# Swapping side chains in an antibody against a bacterial acetyltransferase

The target was a bacterial N-acetyltransferase of the RimJ/RimL family. Its binding site combined an arginine-bearing helix with a second helical stretch and loops containing tryptophan and proline.

Target sequence: MGSTRFLNISIPNRNLEIGWTWLSPTVWRTRINTECKYLLLKHCFETLETIRVQLKTDSRNVRSQQAIERLGAVKEGVLRNHMVMPNGYLRDSVYYSVIDQEWVLVKDKLESMLQ

Starting antibody Fv: VH: QVQLVQSGAEVKKPGSSVKVSCKASGYTYTDDDAHWVRQAPGQGLEWIGYIDFDGKETEYNQKFKDKATITADESTNTAYMELSSLRSEDTAVYYCARDDEYFVYWGQGTLVTVSS VL: DIQMTQSPSTLSASVGDRVTITCSASSSVYGLHWYQQKPGKAPKLLIYTTDNLASGVPARFSGSGSGTEFTLTISSLQPDDFATYYCHQQYSGRWTFGQGTKVEVK

Here is the predicted structure of the unmutated complex.
Amino acid sequence: MGSTRFLNISIPNRNLEIGWTWLSPTVWRTRINTECKYLLLKHCFETLETIRVQLKTDSRNVRSQQAIERLGAVKEGVLRNHMVMPNGYLRDSVYYSVIDQEWVLVKDKLESMLQ
Amino acid sequence: QVQLVQSGAEVKKPGSSVKVSCKASGYTYTDDDAHWVRQAPGQGLEWIGYIDFDGKETEYNQKFKDKATITADESTNTAYMELSSLRSEDTAVYYCARDDEYFVYWGQGTLVTVSS
Amino acid sequence: DIQMTQSPSTLSASVGDRVTITCSASSSVYGLHWYQQKPGKAPKLLIYTTDNLASGVPARFSGSGSGTEFTLTISSLQPDDFATYYCHQQYSGRWTFGQGTKVEVK
Repeated sequence: MGSTRFLNISIPNRNLEIGWTWLSPTVWRTRINTECKYLLLKHCFETLETIRVQLKTDSRNVRSQQAIERLGAVKEGVLRNHMVMPNGYLRDSVYYSVIDQEWVLVKDKLESMLQ
Repeated sequence: QVQLVQSGAEVKKPGSSVKVSCKASGYTYTDDDAHWVRQAPGQGLEWIGYIDFDGKETEYNQKFKDKATITADESTNTAYMELSSLRSEDTAVYYCARDDEYFVYWGQGTLVTVSS
Repeated sequence: DIQMTQSPSTLSASVGDRVTITCSASSSVYGLHWYQQKPGKAPKLLIYTTDNLASGVPARFSGSGSGTEFTLTISSLQPDDFATYYCHQQYSGRWTFGQGTKVEVK
């Protein structure tokens, strides 16, 4: 399994960000990817007791956006010129979140995918 | 490992229809997108459309909107594509492909020949 | 839809040559895939998401680019590399392919 990455951690506000596309592409070919998403979100909501987990992806990556939305995450907006990528490209980032009240439904969906 | 197995070659007369199947095995997710791609003899690859197994949402290339109908059966992890009102220019190899977030898995292709 | 234009359409080369194939997108894309296809076979993934080498693909293949301009390079052409190559973008939610580049024996 690739390395896990939490971003923008806020202990007082009980929120954090998960790097959605950080897993090795070799791992993506299996159900391991879904299992990793499940375990990470479960850890955040059930162990760390966060009230918000956020995710972001490139505005040009509609396939990743669809995957995040299919999970049940809610689109919150687009940050224009959010990041400078290694080749100088100015990336717009689309932001999504899952909140603690929603975790039960997202959990059920992920568990269904893992059956 | 993921394997996509398509139904066998078909020979059809103009005006008829054909339904090609594509069954996935070794990979149990039904939440991937299933795509269909056409390759006419000596030509390049043309995207026909897709179905999202979870929501059964479909989207088509405008060129094929009135020619192809894509469906899926989640219980058998099988995607289908039906081509209607066949003409000789519909002769091609038809590929299914499954798209997860980063990879594309291809079937072996199905030759559909339309001749009078 | 985002159009993908490959150049050249046909390329004559010898074993040992450095081969470069380009793919231009009509608007900026997140990245793209490169495929090798031999007659009677399904496309074979070589490079995914611009510059990631697929499992089992020889290191002589590499990809680069960003935005609208992308390149597939074969550093030293081998006999097994005579084939047709396609670029493909899946990230806009709709698929588009380049028209193909046939690499053939000089």

Residues are numbered sequentially along each chain. Nothing here was measured: both the structures and the effects of the swaps were computed. Each mutant was made from, and compared with, the best design so far, called the working design.

## Heavy-chain E101S+Y102H, light-chain Y30F

Heavy-chain E101S+Y102H with light-chain Y30F lowered predicted affinity. In CDR-H3, E101 had hydrogen-bonded to target W20 and S64 and formed a salt bridge with K37, while heavy-chain Y102 made little contact. Y30 in CDR-L1 had rested against target D58, R60 and N61. Serine probably lacked glutamate's reach and charge, but the mutant could not be placed reliably.

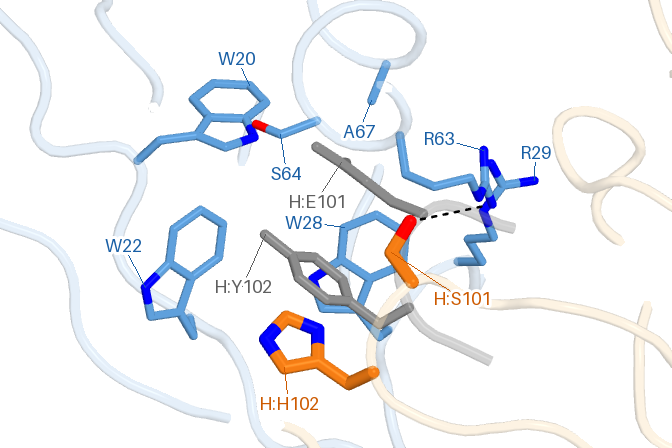
Heavy-chain E101S+Y102H near target W20, W28 and S64, with old side chains gray, new ones orange and target residues blue. Throughout, dashed lines are the polar contacts of just the one model drawn; the discussion ignores those that don't recur across predictions.

## Heavy-chain D99L+E101G

The heavy-chain D99L+E101G mutant came out far behind in the prediction. D99 in CDR-H3 had held target R63 through a salt bridge, packing and a backbone hydrogen bond. No dependable binding geometry emerged, plausibly because the loop lost acids that had faced target R63 and K37.

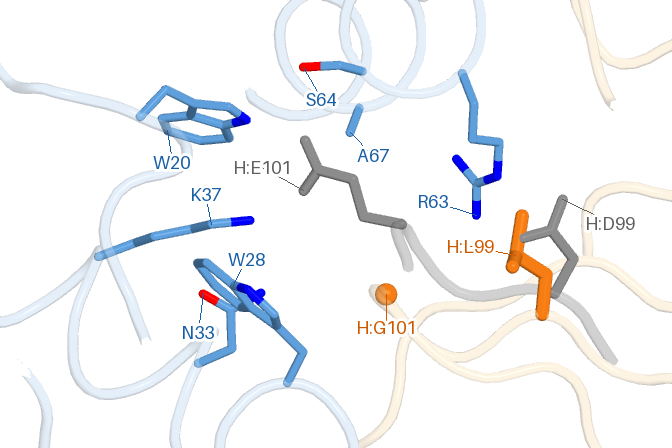
Heavy-chain D99L+E101G, overlaid on the earlier pose, near target K37, R63 and S64.

## Heavy-chain D31N+Y102V, light-chain S92N

Predicted affinity fell sharply with heavy-chain D31N+Y102V and light-chain S92N. The original residues, in CDR-H1, CDR-H3 and CDR-L3, had only grazed the target, and the mutant's placement was uncertain. The contacts did not explain so large a loss.

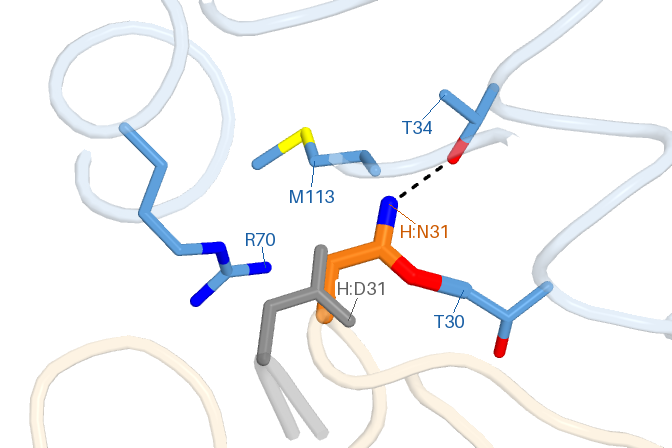
Heavy-chain D31N beside target R70 and M113.

## Heavy-chain D52E, light-chain Y30W+S55I

Combining heavy-chain D52E with light-chain Y30W+S55I gave much lower predicted affinity. D52 in CDR-H2 had formed a salt bridge with target R70, whereas S55 in CDR-L2 had no consistent partner. A longer acid, or a larger ring against target R60, may have fitted poorly, though there was no trustworthy pose to check.

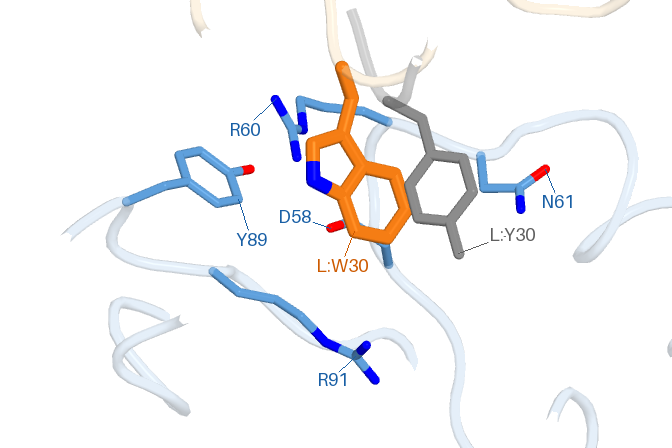
Light-chain Y30W, overlaid on the earlier pose, near target D58, R60 and N61.

## Heavy-chain D33Q, light-chain Y91W+S92T

Heavy-chain D33Q with light-chain Y91W+S92T came out ahead in the prediction and became the working design. In CDR-H1, Q33 gave up salt bridges with target R63 and R70, instead lying against R63 and hydrogen-bonding to Q66.

In CDR-L3, W91 kept the backbone hydrogen bonds to target V62 and R63 and spread its larger ring onto R63. Light-chain T92 reached target R60 and hydrogen-bonded to its backbone. Elsewhere, heavy-chain D54 gained a salt bridge to target K109, while heavy-chain E101 lost its bridge to K37. Closer packing may have helped, but no swap could be credited alone.

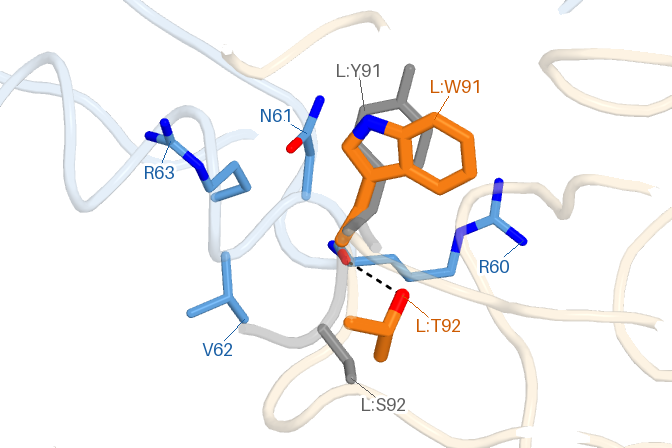
Light-chain Y91W+S92T against target R60, N61, V62 and R63.

## Heavy-chain D99W, light-chain Y30D

With heavy-chain D99W and light-chain Y30D, predicted affinity was far lower. Target R63 lost its acidic partner to a bulky ring, and the tyrosine beside target D58 became a potentially repelling acid. Either could have hurt, and the model found no convincing arrangement.

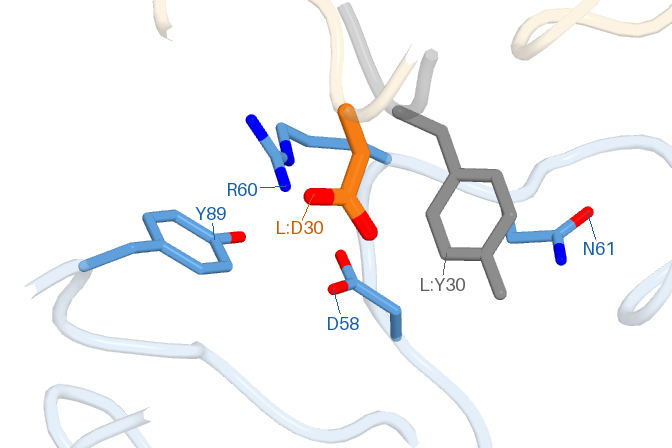
Light-chain Y30D, overlaid on the earlier pose, beside target D58, R60 and N61.

## Heavy-chain D99N, light-chain Y30S

Heavy-chain D99N plus light-chain Y30S also finished far behind in the prediction. Asparagine kept aspartate's approximate shape without its charge, and serine removed the ring that had covered target D58, R60 and N61. The pose was unresolved, but the result suggested that the charge, the ring or both mattered.

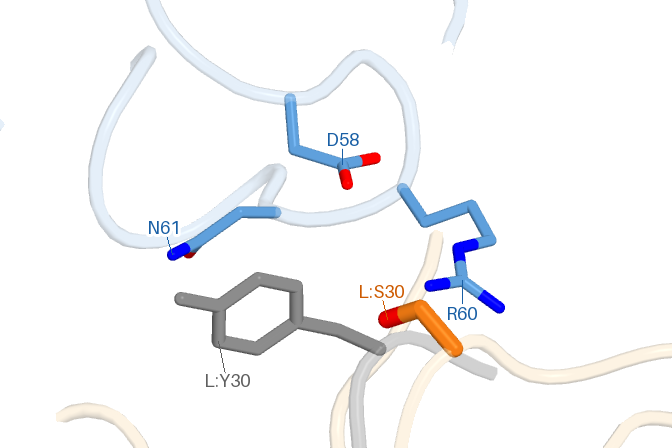
Light-chain Y30S, overlaid on the earlier pose, with target D58, R60 and N61.

## Heavy-chain Y29E+G55Y, light-chain Y30W

A large drop in predicted affinity followed heavy-chain Y29E+G55Y with light-chain Y30W. Y29 in CDR-H1 had leaned on target T30, and G55 in CDR-H2 had just brushed target R70. Without a reliable pose, added charge and added bulk both remained suspects, including the tryptophan at light-chain position 30.

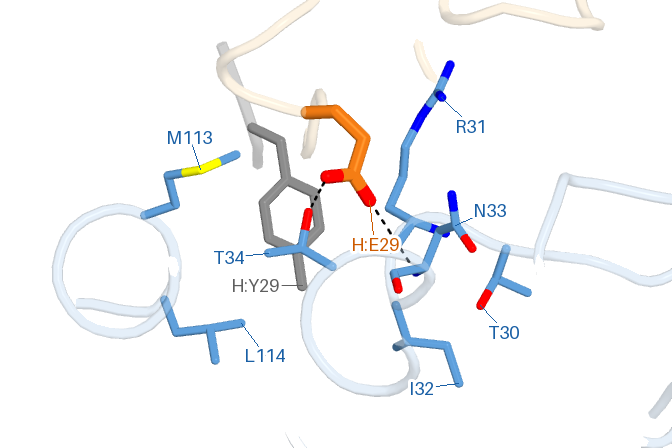
Heavy-chain Y29E near target T30, I32, T34 and L114.

## Light-chain Y48R+T92L

Light-chain Y48R+T92L left predicted affinity much lower. Framework residue Y48 had no persistent contact in the working design, but T92 had hydrogen-bonded to the backbone of target R60. Leucine's lack of a hydroxyl, or extra positive charge near an arginine-rich site, might explain the loss, although the modelled complex was uncertain.

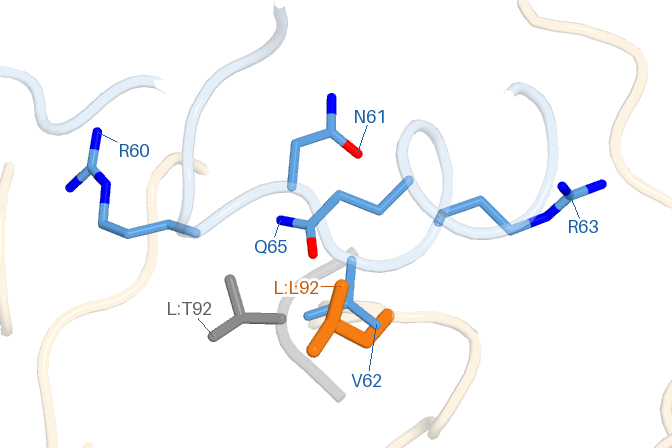
Light-chain T92L, overlaid on the earlier pose, near target R60 and V62.

## Heavy-chain D54Q+E101M

The prediction put heavy-chain D54Q+E101M behind the working design. In CDR-H2, Q54 still touched target R70 but lost the salt bridges to R70 and K109. Heavy-chain M101 added packing against target W28 and A67 while giving up hydrogen bonds to W20 and S64.

Light-chain S66 gained a hydrogen bond to target N87, and light-chain T92 lost its bond to R60. The new contacts apparently did not repay the lost polar ones.

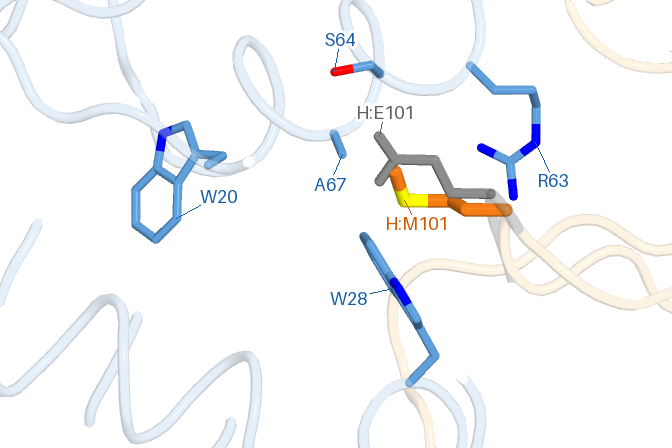
Heavy-chain E101M among target W20, W28, R63, S64 and A67.

## Heavy-chain E101D+F103R, light-chain W91N

Predicted affinity dropped steeply for heavy-chain E101D+F103R with light-chain W91N. The shorter acid may not have reached target W20 and S64, and asparagine offered less surface than tryptophan to target N61 and R63. F103 in CDR-H3 had no stable contact to lose. With no credible pose, these explanations stayed tentative.

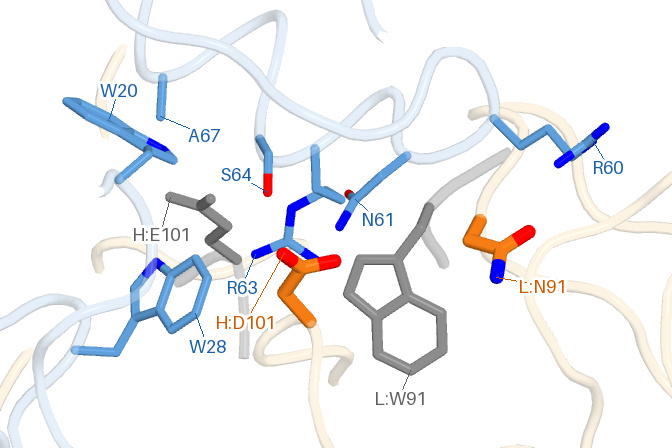
Heavy-chain E101D and light-chain W91N near target W20, N61, R63 and S64.

## Heavy-chain D32Y+D52E, light-chain G93N

Heavy-chain D32Y+D52E with light-chain G93N trailed far behind in the prediction. D32 in CDR-H1 and G93 in CDR-L3 had made only glancing contact, while heavy-chain D52 had paired with target R70. The mutant had no well-defined placement. Glutamate at heavy-chain position 52 again accompanied a large loss, but it had not been tested alone.

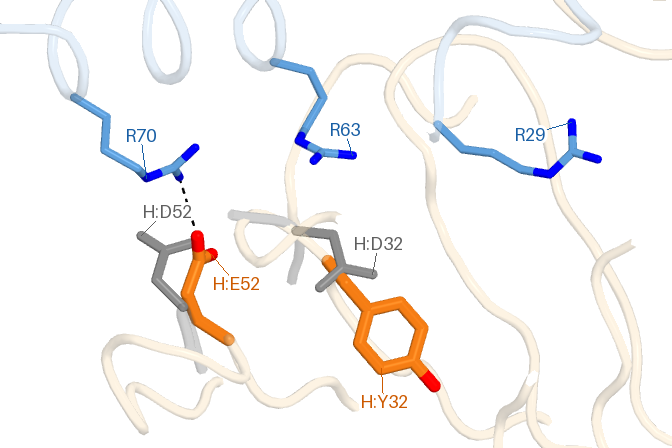
Heavy-chain D32Y+D52E with target R29, R63 and R70.

## Heavy-chain Y29F+D52Y

Predicted affinity was higher with heavy-chain Y29F+D52Y, and both swaps were carried forward. Lacking the hydroxyl, F29 shifted from target T30 to I32, T34 and L114, a largely hydrophobic patch. Heavy-chain Y52 stayed against target R70 without a salt bridge, and heavy-chain E57 formed one instead.

Heavy-chain D31 also settled against target M113, and light-chain S66 bonded to target N87. In exchange, the design lost the bridge to target K109, light-chain W91's packing on R63 and light-chain T92's bond to R60. A ring can lie favorably against arginine, so tyrosine may have suited a spot where neighboring acids supplied the charge.

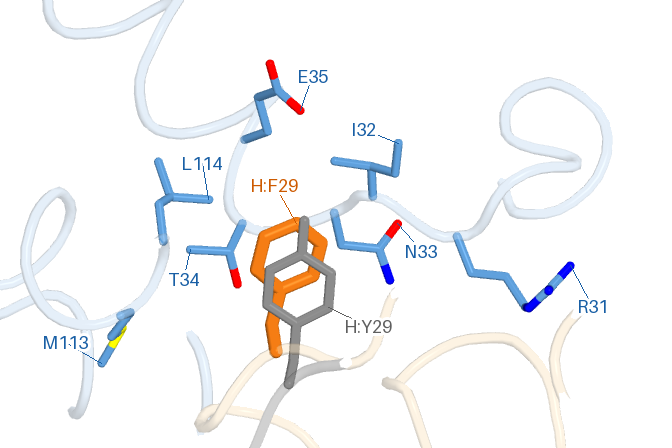
Heavy-chain Y29F beside target I32, T34 and L114.

## Heavy-chain E57Q+Y102M, light-chain V29Q

Heavy-chain E57Q+Y102M with light-chain V29Q moved ahead in the prediction and became the working design. Q57 in CDR-H2 replaced its salt bridge to target R70 with a hydrogen bond. Heavy-chain M102 lay against target W28, whereas the tyrosine had touched S24, P25 and N33. Q29 in CDR-L1 kept a backbone hydrogen bond to target R60, and heavy-chain F29 lost contact with target T34 and L114.

Flexible methionine may have fitted the tryptophan's face well, though its contribution was not isolated.

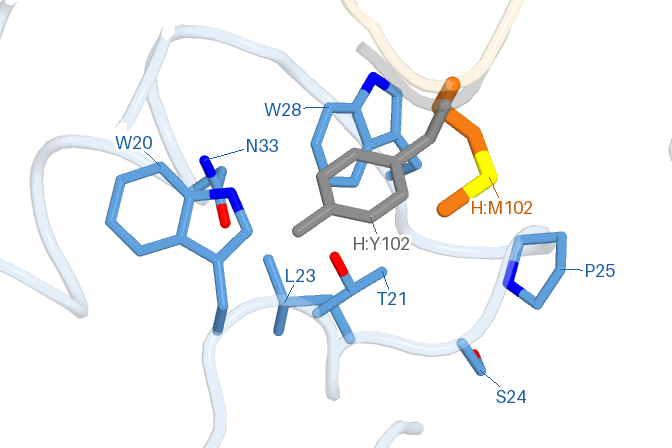
Heavy-chain Y102M near target S24, P25, W28 and N33.

## Heavy-chain D99F+M102R, light-chain Q90R

Heavy-chain D99F+M102R with light-chain Q90R had far lower predicted affinity. The swaps removed the acid paired with target R63 and the methionine on target W28, and put arginine at a CDR-L3 position bordering R63. Charge repulsion was a plausible cause, but no reliable structure confirmed it.

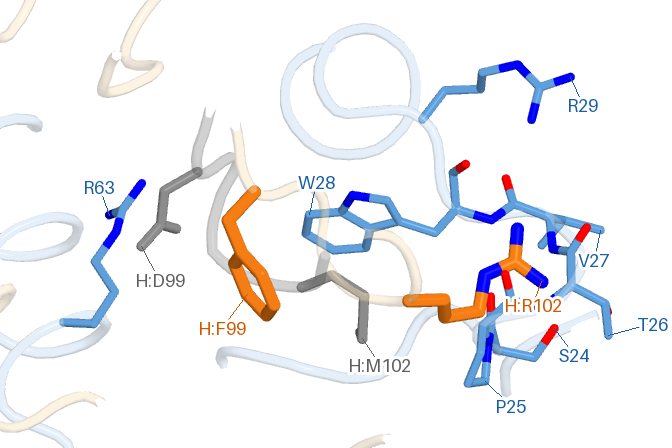
Heavy-chain D99F+M102R, overlaid on the earlier pose, near target P25, W28 and R63.

## The resulting design

The best design carried heavy-chain Y29F+D33Q+D52Y+E57Q+Y102M and light-chain V29Q+Y91W+S92T. Its predicted affinity was far higher than the starting antibody's, and its interface was modelled with confidence.

Final sequence: VH: QVQLVQSGAEVKKPGSSVKVSCKASGYTFTDDQAHWVRQAPGQGLEWIGYIYFDGKQTEYNQKFKDKATITADESTNTAYMELSSLRSEDTAVYYCARDDEMFVYWGQGTLVTVSS VL: DIQMTQSPSTLSASVGDRVTITCSASSSQYGLHWYQQKPGKAPKLLIYTTDNLASGVPARFSGSGSGTEFTLTISSLQPDDFATYYCHQQWTGRWTFGQGTKVEVK

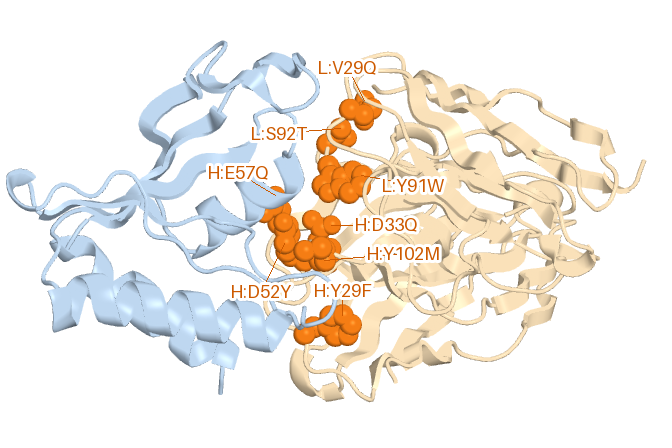
The whole final complex, with the target pale blue, the antibody pale orange and side chains that differ from the start as orange spheres.

## What the predictions favored

At the center, the predictions favored acids in CDR-H3: heavy-chain D99 paired with target R63, and heavy-chain E101 hydrogen-bonded to target W20 and S64. Beside them, light-chain Y30 and W91 laid aromatic rings against the target around N61. Every mutant that replaced either acid or light-chain Y30 fell behind, though always with other swaps present.

Around target Q66 and R70, the favored mix was hydrogen-bonding glutamines and tyrosines (heavy-chain Q33, Y50, Y52 and Q57) backed by acids (heavy-chain D31 and D54), so not every salt bridge needed preserving. Hydrophobic side chains suited the remaining surface, with heavy-chain M102 and F103 on the target's P25 and W28 patch and heavy-chain F29 ending up against target T30.

The predictions argued against stripping the central acids, shrinking the light-chain rings, or adding arginine near this already positive site. These cautions rested on combined swaps, making them stronger as a pattern than as verdicts on single residues.